# Design review: a nanobody against a PqqD family protein

The binder covers a compact surface on the target, made of a short strand and two stretches of helix. The strand, T30 to S33, offers exposed backbone, with K31 as its one charged side chain. Beside it lie V35, G36 and C39. The longer helix, D70 to C81, has two characters: I71, F74 and L78 are greasy, while D70, E73, D77 and E80 give it a strong negative charge. A binder here has to satisfy both the oily ground and the acids.

The target is a PqqD family protein from Paenibacillaceae, and the sequence may be one domain of it.

Target sequence: MNHYIRKSSCETIVLDDETMILNPESLTITKISQVGGFCWSQLSAAQSVHTLSAAVQEHYGDTELSVEQDITEFLFDLLECGLIEAKE

The binder is a nanobody of 120 residues, numbered straight along the chain rather than by an antibody scheme.

Starting design: QVQLQESGGGLVQAGGSLRLSCAASGSINRILDAGWYRQAPGKQRELVAAISSDGNTDYANSVKGRFTISRDNAANTVYLQMNSLKPEDTAVYYCNVVIERHFGLEREYWGQGTQVTVSS

The two are predicted to dock like this:
Amino acid sequence: MNHYIRKSSCETIVLDDETMILNPESLTITKISQVGGFCWSQLSAAQSVHTLSAAVQEHYGDTELSVEQDITEFLFDLLECGLIEAKE
Amino acid sequence: QVQLQESGGGLVQAGGSLRLSCAASGSINRILDAGWYRQAPGKQRELVAAISSDGNTDYANSVKGRFTISRDNAANTVYLQMNSLKPEDTAVYYCNVVIERHFGLEREYWGQGTQVTVSS
């Protein structure tokens, strides 16, 4: 089962309901929603799709079946943006 | 994942019309900004038309009055109506979209390109 963790070089800025992630290696700024910011905060420690999905469901009380798929695609996006790394 | 499917290109005589379509599918919240670019052999890719998420449009001077960009948000599709085509419009046309992904994340996508050839 793959685990993911945010790259320590990235900096996080929270303004109002938005989270901005600065990647100094690529010189990019990535903006994500409040739910994305929660996920990003959990990724300070290694997370799987399952552990991250469970954390989202507990925090927001949502039990929809699509949560794991949404998290999977979000992690894929963060990987392609160079913001997280996979751990075996 | 997101896929773009371009269609509507082909061969047409000068003075004719074509309508390009760019349909986005997969896990998409919505299309934000979109545009069409073109590249003729030996030239740099240039913006042809753009449409913002709030519907504001912008056009290259060479196509104003002949081309119209539009969008169908329910179908996640962007269109380019090309009228009064000229041989100098011959190029590969590329769809470009910025798509809102899960949790508000925005990503940019490019189509594979569709050939438009205008014969004199």
């Amino acid at each position: 089962m793959n685990h993911y963790i945010r790259k320590s070089s990235c900096e996080t800025i929270v303004l109002d309901d938005e989270t901005m992630i600065l990647n100094p290696e690529s010189l990019t700024i990535t903006k994500i929603s409040q739910v994305g910011g929660f996920c990003w905060s959990q990724l300070s420690a290694a997370q799987s799709v399952h552990t991250l999905s469970a954390a989202v469901q507990e925090h927001y009380g949502d039990t929809e079946l699509s949560v794991e798929q949404d998290i999977t695609e979000f992690l894929f996006d963060l990987l392609e943006c160079g913001l997280i790394e996979a751990k075996e | 994942q997101v896929q773009l499917q371009e269609s509507g290109g082909g061969l047409v005589q000068a003075g004719g019309s074509l309508r390009l379509s760019c349909a986005a599918s997969g896990s998409i919240n919505r299309i934000l900004d979109a545009g069409w670019y073109r590249q003729a052999p030996g030239k740099q890719r240039e913006l042809v038309a753009a449409i913002s998420s709030d519907g504001n449009t912008d056009y290259a001077n060479s196509v104003k009055g002949r081309f119209t960009i539009s969008r169908d948000n329910a179908a996640n599709t962007v269109y380019l109506q090309m009228n009064s085509l000229k041989p100098e419009d011959t190029a590969v046309y590329y769809c470009n979209v910025v798509i809102e992904r899960h949790f508000g994340l925005e990503r940019e996508y490019w189509g594979q390109g569709t050939q438009v050839t205008v014969s004199s």

In the starting design, nearly all the contact came from the third binding loop, CDR3. The binder's F103 sat at the centre, against V35, G36, D70, I71 and F74 of the target, with its backbone hydrogen-bonded to S33. L105 covered T30, I32, F74 and D77. R101 formed salt bridges with E73 and D77, R107 did so with D77 and E80, and H102 met D70 and E73. From CDR1, S27 added a hydrogen bond to E73.

Structures and outcomes alike are computed: every change in binding reported here is a prediction, not a measurement. Each round tested its edits on the best design so far, and names them before the result, so there is time to guess.

## 1. I to L at position 99

I99 sits early in CDR3 and had no steady contact with the target. The edit swapped one greasy side chain for another of the same size.

Given I to L at position 99, the binder was predicted to bind the target worse, so the starting design stayed the best. L99 touched nothing on the target either, but its neighbours shifted. R101 exchanged its salt bridge with E73 for one with E80, and H102 lost its contacts with D70. These changes accompanied the drop without clearly explaining it.

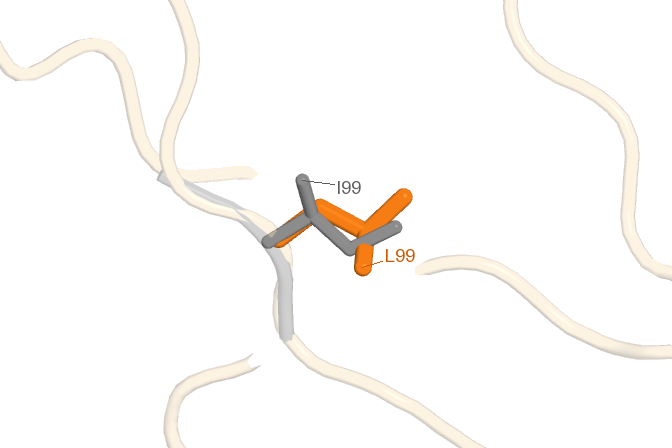
I to L at position 99, with the old side chain in gray and the new one in orange; no target residue is close enough to be drawn. Only one of the repeated predictions is pictured each time, with dashes for its possible hydrogen bonds; the text follows the consensus of the predictions, so the two can differ.

## 2. F to R at position 103

F103 was the central greasy contact, set among the target's V35, G36, D70, I71 and F74. The edit put a long, positively charged side chain there.

In the F to R variant, the modelled bond with the target was far weaker than in the best design so far, and the edit was dropped. The model gave no trustworthy placement for R103, so its contacts can't be read. The likely reason is that a charged group is poorly suited to the greasy ground of I71 and F74, even with D70 nearby.

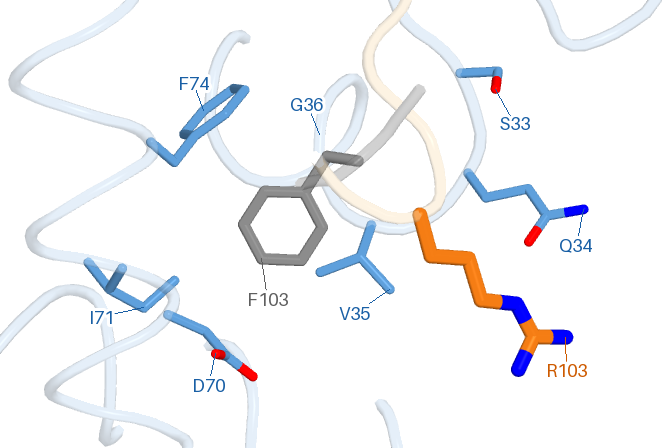
F to R at position 103, with the target's S33, Q34, V35, G36, D70, I71 and F74.

## 3. F to H at position 103 and G to V at position 104

This round returned to F103 and also changed its neighbour. G104 only brushed the target's K31 and S33.

Predicted binding to the target, given H103 and V104 together, dropped sharply, and the starting design remained the best. Neither new residue was placed reliably. Histidine keeps a ring but is more polar than phenylalanine, and valine is bulkier than glycine. Either may have hurt, and this pair can't say which.

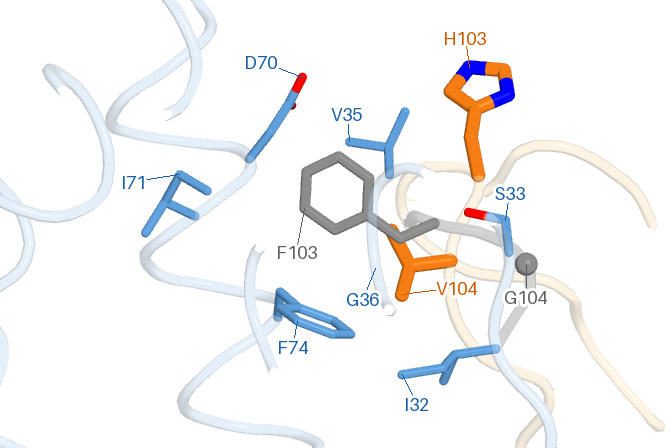
F to H at position 103 and G to V at position 104, laid onto the earlier design's pose, with the target's I32, S33, V35, G36, D70, I71 and F74.

## 4. G to Y at position 104 and L to W at position 105

Here G104, with its light touch on K31 and S33, changed along with L105, which covered the target's T30, I32, F74 and D77. Both new side chains were large and aromatic.

Given these two edits, the binder was predicted to bind the target far worse, and neither was kept. No dependable pose emerged. Since both residues stayed largely greasy, size is the likelier problem: there may be no room for so much added bulk. The round doesn't separate the two positions.

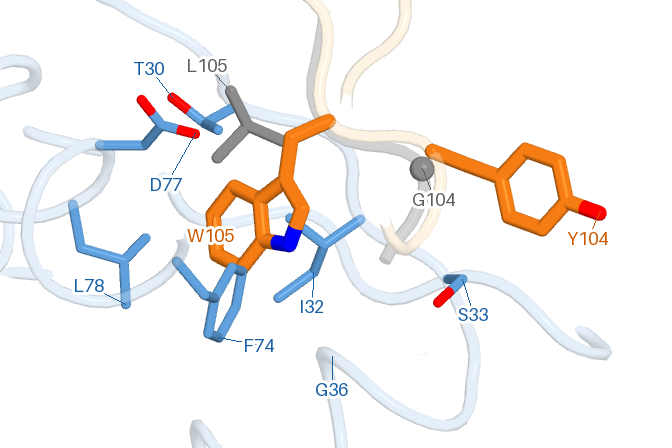
G to Y at position 104 and L to W at position 105, laid onto the earlier design's pose, with the target's T30, I32, S33, G36, F74, D77 and L78.

## 5. S to N at position 27 and L to D at position 105

S27, in CDR1, held a hydrogen bond to the target's E73. L105 again gave up its greasy contact with T30, I32, F74 and D77, this time for an acid.

In the variant with N27 and D105, the computed bond with the target was far weaker than in the best design so far, which stood unchanged. The new contacts could not be modelled with confidence. An acid at position 105 would probably suffer twice, losing the greasy contact and facing the like charge of D77. The share due to N27 is unknown.

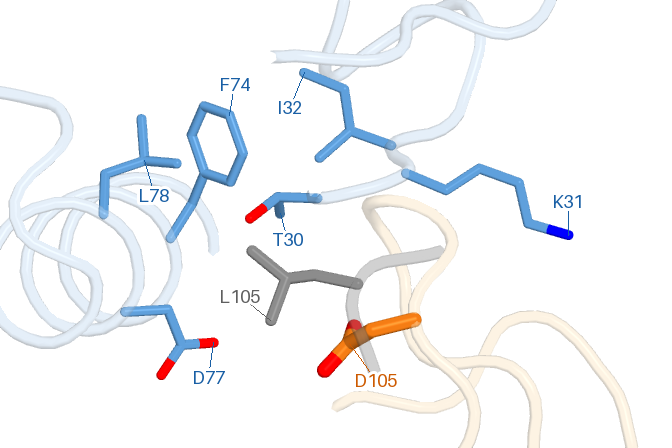
L to D at position 105, with the target's T30, K31, I32, F74, D77 and L78.

## 6. F to N at position 103

F103 was tested alone again, now with a small, polar, uncharged side chain replacing the ring that met V35, I71 and F74.

Predicted binding to the target, given N103, fell steeply, and F103 was retained. The pose was again unreliable. Asparagine carries no charge, so charge can't be the whole story at this position. Lost greasy contact is the more likely common cause.

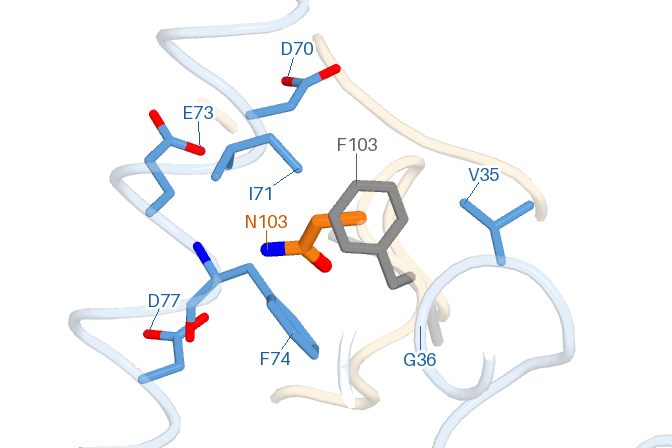
F to N at position 103, with the target's V35, G36, D70, I71, E73, F74 and D77.

## 7. G to D at position 104 and R to N at position 107

R107, near the end of CDR3, lay against the target's D77 and E80 and formed salt bridges with both. It became a shorter, neutral residue, while G104, close to K31 and S33, became an acid.

Given D104 and N107, the binder was predicted to bind the target far worse, so the starting design was carried on. No firm pose was found for either residue. N107 can't form the salt bridges that R107 made, which may account for part of the loss, but D104 is entangled with it.

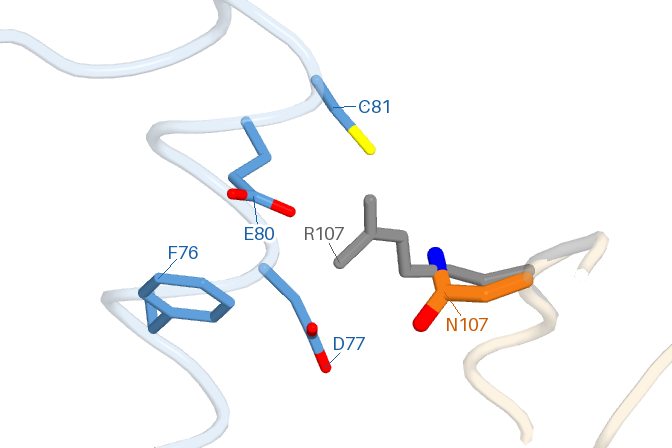
R to N at position 107, laid onto the earlier design's pose, with the target's F76, D77, E80 and C81.

## 8. G to D at position 104 and R to Q at position 107

This pair kept D104 but put glutamine at position 107. Glutamine is longer than asparagine and equally uncharged. The contacts at stake were the same: G104 near K31 and S33, and R107 on D77 and E80.

In this variant, the expected bond with the target was far weaker than in the best design so far, and both edits were discarded. Once more the model settled on no clear pose. The extra length of glutamine did not rescue the pair, and which edit did the damage remained open.

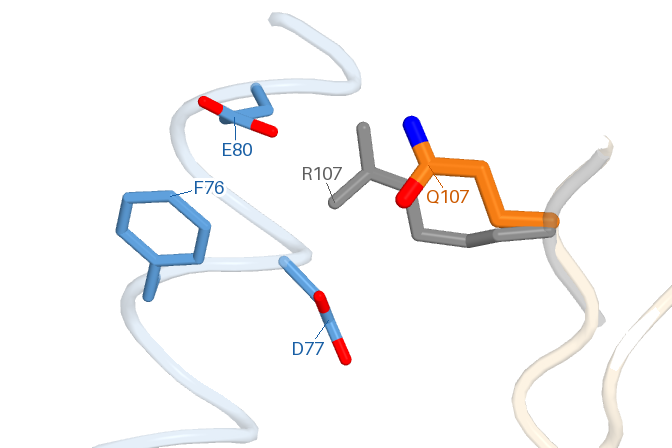
R to Q at position 107, laid onto the earlier design's pose, with the target's F76, D77 and E80.

## 9. S to K at position 27 and F to Y at position 103

S27 gave up its hydrogen bond to the target's E73 for a positively charged side chain. F103 kept an aromatic ring but gained a polar hydroxyl.

Predicted binding to the target, given K27 and Y103, stayed about level, and the starting design was kept. K27 rested against E73. Y103 still covered V35, G36, D70, I71 and F74 and reached C39, though the backbone hydrogen bonds to S33 were gone. The retained aromatic contact probably helps explain why this change was tolerated.

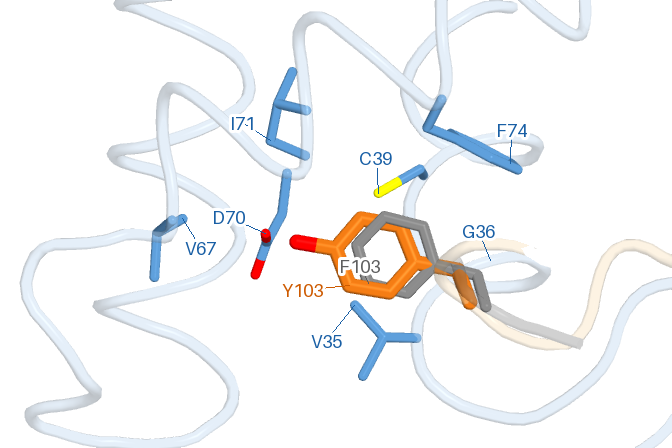
F to Y at position 103, with the target's V35, G36, C39, V67, D70, I71 and F74.

## 10. S to E at position 27 and R to I at position 107

S27, bonded to the target's E73, became an acid. R107, with its salt bridges to D77 and E80, became a greasy residue.

Given E27 and I107, the binder was predicted to bind the target about as well as before, so the best design so far did not change. E27 brought a like charge close to E73, which should be unfavourable. I107 lost the salt bridges but lay against D77 and C81. Greasy contact may partly stand in for charge at position 107, though the pair hides each edit's own effect.

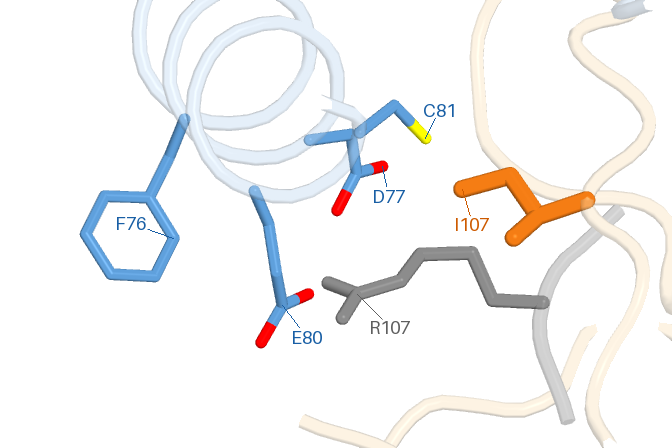
R to I at position 107, with the target's F76, D77, E80 and C81.

## 11. G to D at position 104

This round took D104 on its own, replacing the glycine that lightly met the target's K31 and S33.

In the D104 variant, the modelled bond with the target was far weaker than in the best design so far, and G104 stayed. No pose could be trusted. An acid near K31 might have seemed attractive, so charge offers no simple account. Added size where glycine had none is the likelier fault, and it fits the valine and tyrosine pairs too.

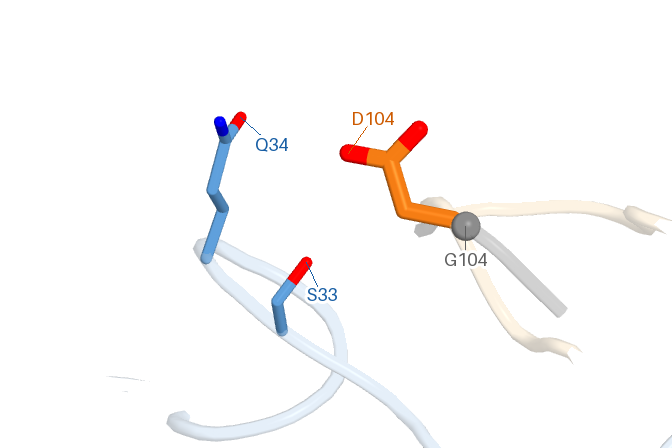
G to D at position 104, with the target's S33 and Q34.

## 12. R to Q at position 107

Glutamine at position 107 was likewise tested alone, in place of the arginine bridging to the target's D77 and E80.

Predicted binding to the target, given Q107, dropped sharply, and R107 was kept. The residue's new position was uncertain. Glutamine is polar but uncharged, so it likely offers neither arginine's salt bridges nor isoleucine's greasy contact. Rounds 11 and 12 together show that each half of the round 8 pair was predicted to be very harmful by itself.

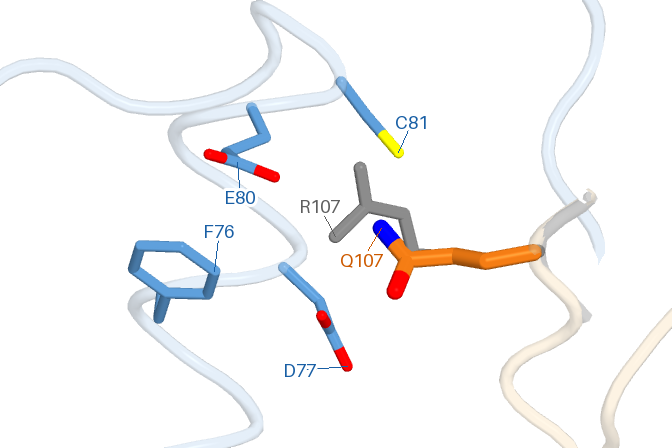
R to Q at position 107, laid onto the earlier design's pose, with the target's F76, D77, E80 and C81.

## 13. I to L at position 31 and F to L at position 103

I31, in CDR1, had no steady contact with the target. F103 still covered V35, G36, D70, I71 and F74, and here its ring gave way to a smaller greasy side chain.

Given L31 and L103, the binder was predicted to bind the target better, and this variant became the best design so far. L103 kept V35, D70, I71 and F74, and its backbone paired with G36. Nearby, the backbones of G104 and E106 formed hydrogen bonds with S33 and K31. Leucine probably worked because it stayed greasy. L31 made no steady contact, but its contribution was not isolated.

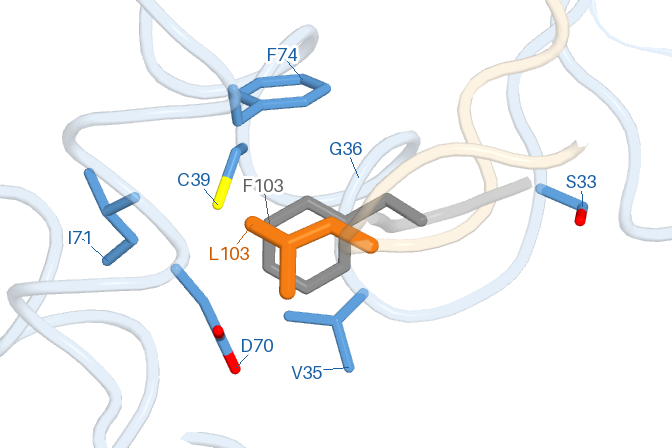
F to L at position 103, with the target's S33, V35, G36, C39, D70, I71 and F74.

## 14. H to P at position 102

H102 sat between R101 and L103, touching the target's E73 and hydrogen-bonding to it. Proline removed that polar ring.

In the P102 variant, the predicted bond with the target was stronger than in the best design so far, and the edit was carried forward. P102 lay against both D70 and E73. It lost a hydrogen bond and gained a neighbour, a modest exchange that does not fully explain the improvement.

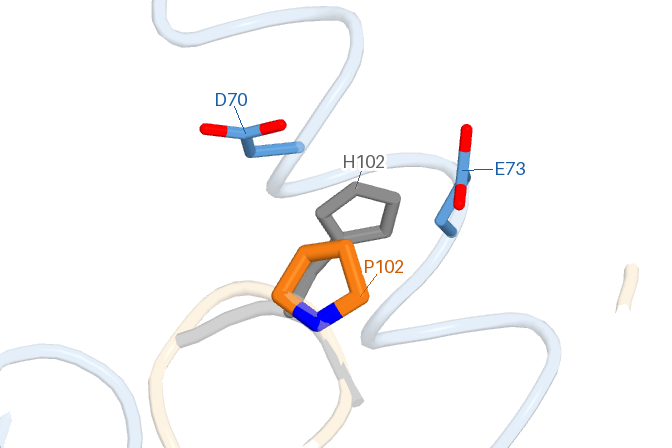
H to P at position 102, with the target's D70 and E73.

## 15. S to L at position 27 and R to S at position 101

S27 still held its hydrogen bond to the target's E73. R101 lay against D77 and made salt bridges with E73 and D77. The edits made the first greasy and the second small and neutral.

Predicted binding to the target, given L27 and S101, declined, and the round 14 design stayed the best. L27 touched Q69 and E73, but S101 had no steady contact. Losing a positive charge that faced two acids is the likely cause, although L27 may have contributed.

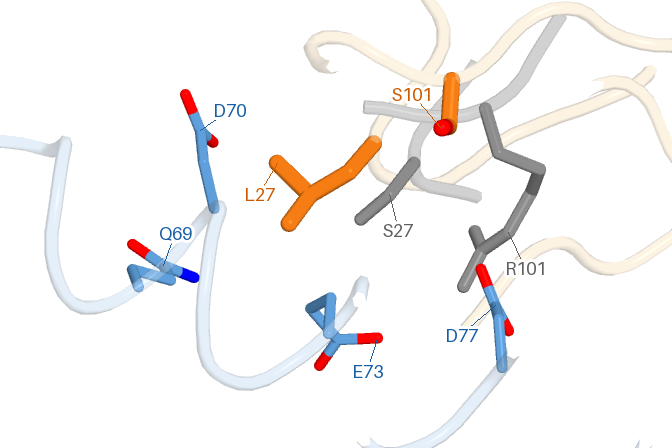
S to L at position 27 and R to S at position 101, with the target's Q69, D70, E73 and D77.

## 16. E to D at position 100 and L to S at position 103

E100 had no steady contact with the target. L103 was the greasy centre, on V35, D70, I71 and F74, with its backbone paired to G36.

Given D100 and S103, the binder was predicted to bind the target far worse, and both edits were set aside. Neither residue had a reliable pose. Serine is small and polar, so it probably could not replace leucine's greasy contact, though D100 was not tested apart from it.

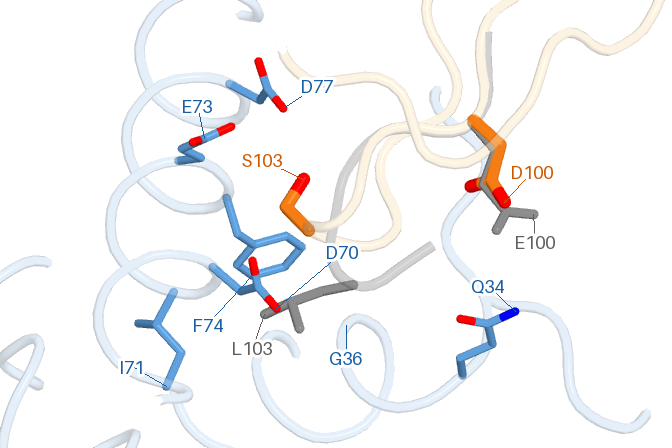
E to D at position 100 and L to S at position 103, laid onto the earlier design's pose, with the target's Q34, G36, D70, I71, E73, F74 and D77.

## 17. S to T at position 52 and I to L at position 99

S52, in CDR2, and I99, in CDR3, both lacked steady contact with the target. The edit at position 99 was the one from round 1, now on a changed background and with a partner.

In the variant with T52 and L99, the computed bond with the target was stronger than in the best design so far, and it took that place. Neither new residue touched the target steadily. S27 came to rest against E73, while R107 lost some contact with D77. The contacts don't explain the gain, nor do they show which edit mattered.

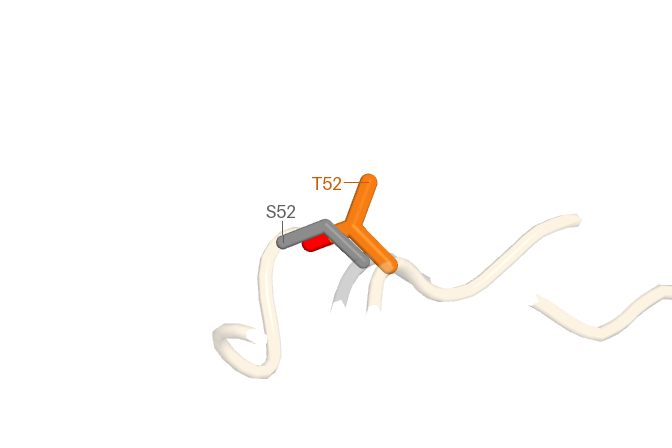
S to T at position 52, where no target residue is close enough to be drawn.

## 18. L to N at position 103

L103 now lay against the target's D70, I71 and F74, its backbone still paired with G36. Asparagine, tried earlier in place of phenylalanine, here replaced leucine.

Predicted binding to the target, given N103, fell sharply, and L103 was kept. The model again found no convincing pose. The likely reason is the same as before: a polar side chain gives up the greasy contact with I71 and F74.

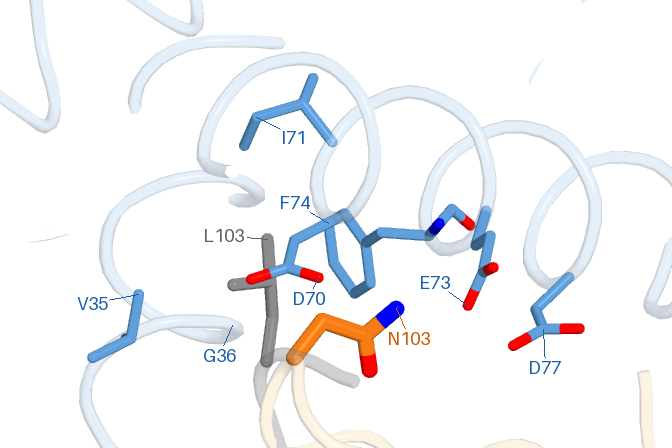
L to N at position 103, with the target's V35, G36, D70, I71, E73, F74 and D77.

## The best design overall

The round 17 design finished as the best. It differs from the start by I to L at position 31, S to T at position 52, I to L at position 99, H to P at position 102 and F to L at position 103, and its predicted binding is far stronger.

Final design: QVQLQESGGGLVQAGGSLRLSCAASGSINRLLDAGWYRQAPGKQRELVAAITSDGNTDYANSVKGRFTISRDNAANTVYLQMNSLKPEDTAVYYCNVVLERPLGLEREYWGQGTQVTVSS

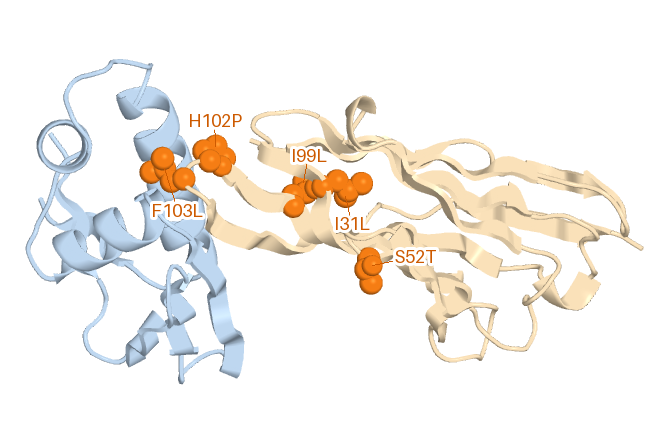
The whole final complex, with the target in pale blue, the binder in pale orange, and the side chains that differ from the start as orange spheres.

## What this target wants from a binder

The predictions favor a greasy side chain at position 103, facing the target's I71 and F74. Leucine came with a gain and tyrosine held level, each alongside another edit. Arginine and asparagine failed badly alone, as did histidine and serine in pairs. Position 105 also appears to want a greasy residue of moderate size: leucine stayed throughout, while tryptophan and aspartate appeared only in pairs that did far worse.

Position 104 is best left as glycine. Aspartate was very harmful alone, and valine and tyrosine appeared only in failing pairs. Around the acids, arginine at positions 101 and 107 is the favored choice, reaching E73, D77 and E80. Glutamine at 107 was very harmful alone, while isoleucine held level in a pair, so a greasy residue may be tolerated there. The case for R101 rests on one paired edit.

Proline at position 102 was favored over histidine in a direct test. Position 27 remains unsettled, since every edit there had a partner. The edits at 31, 52 and 99 lie away from the contacts; the last was predicted to hurt alone, yet was part of a later gain, so its value may depend on the rest of the design. Above all, the predictions advise against polar side chains at the greasy centre and added bulk at position 104.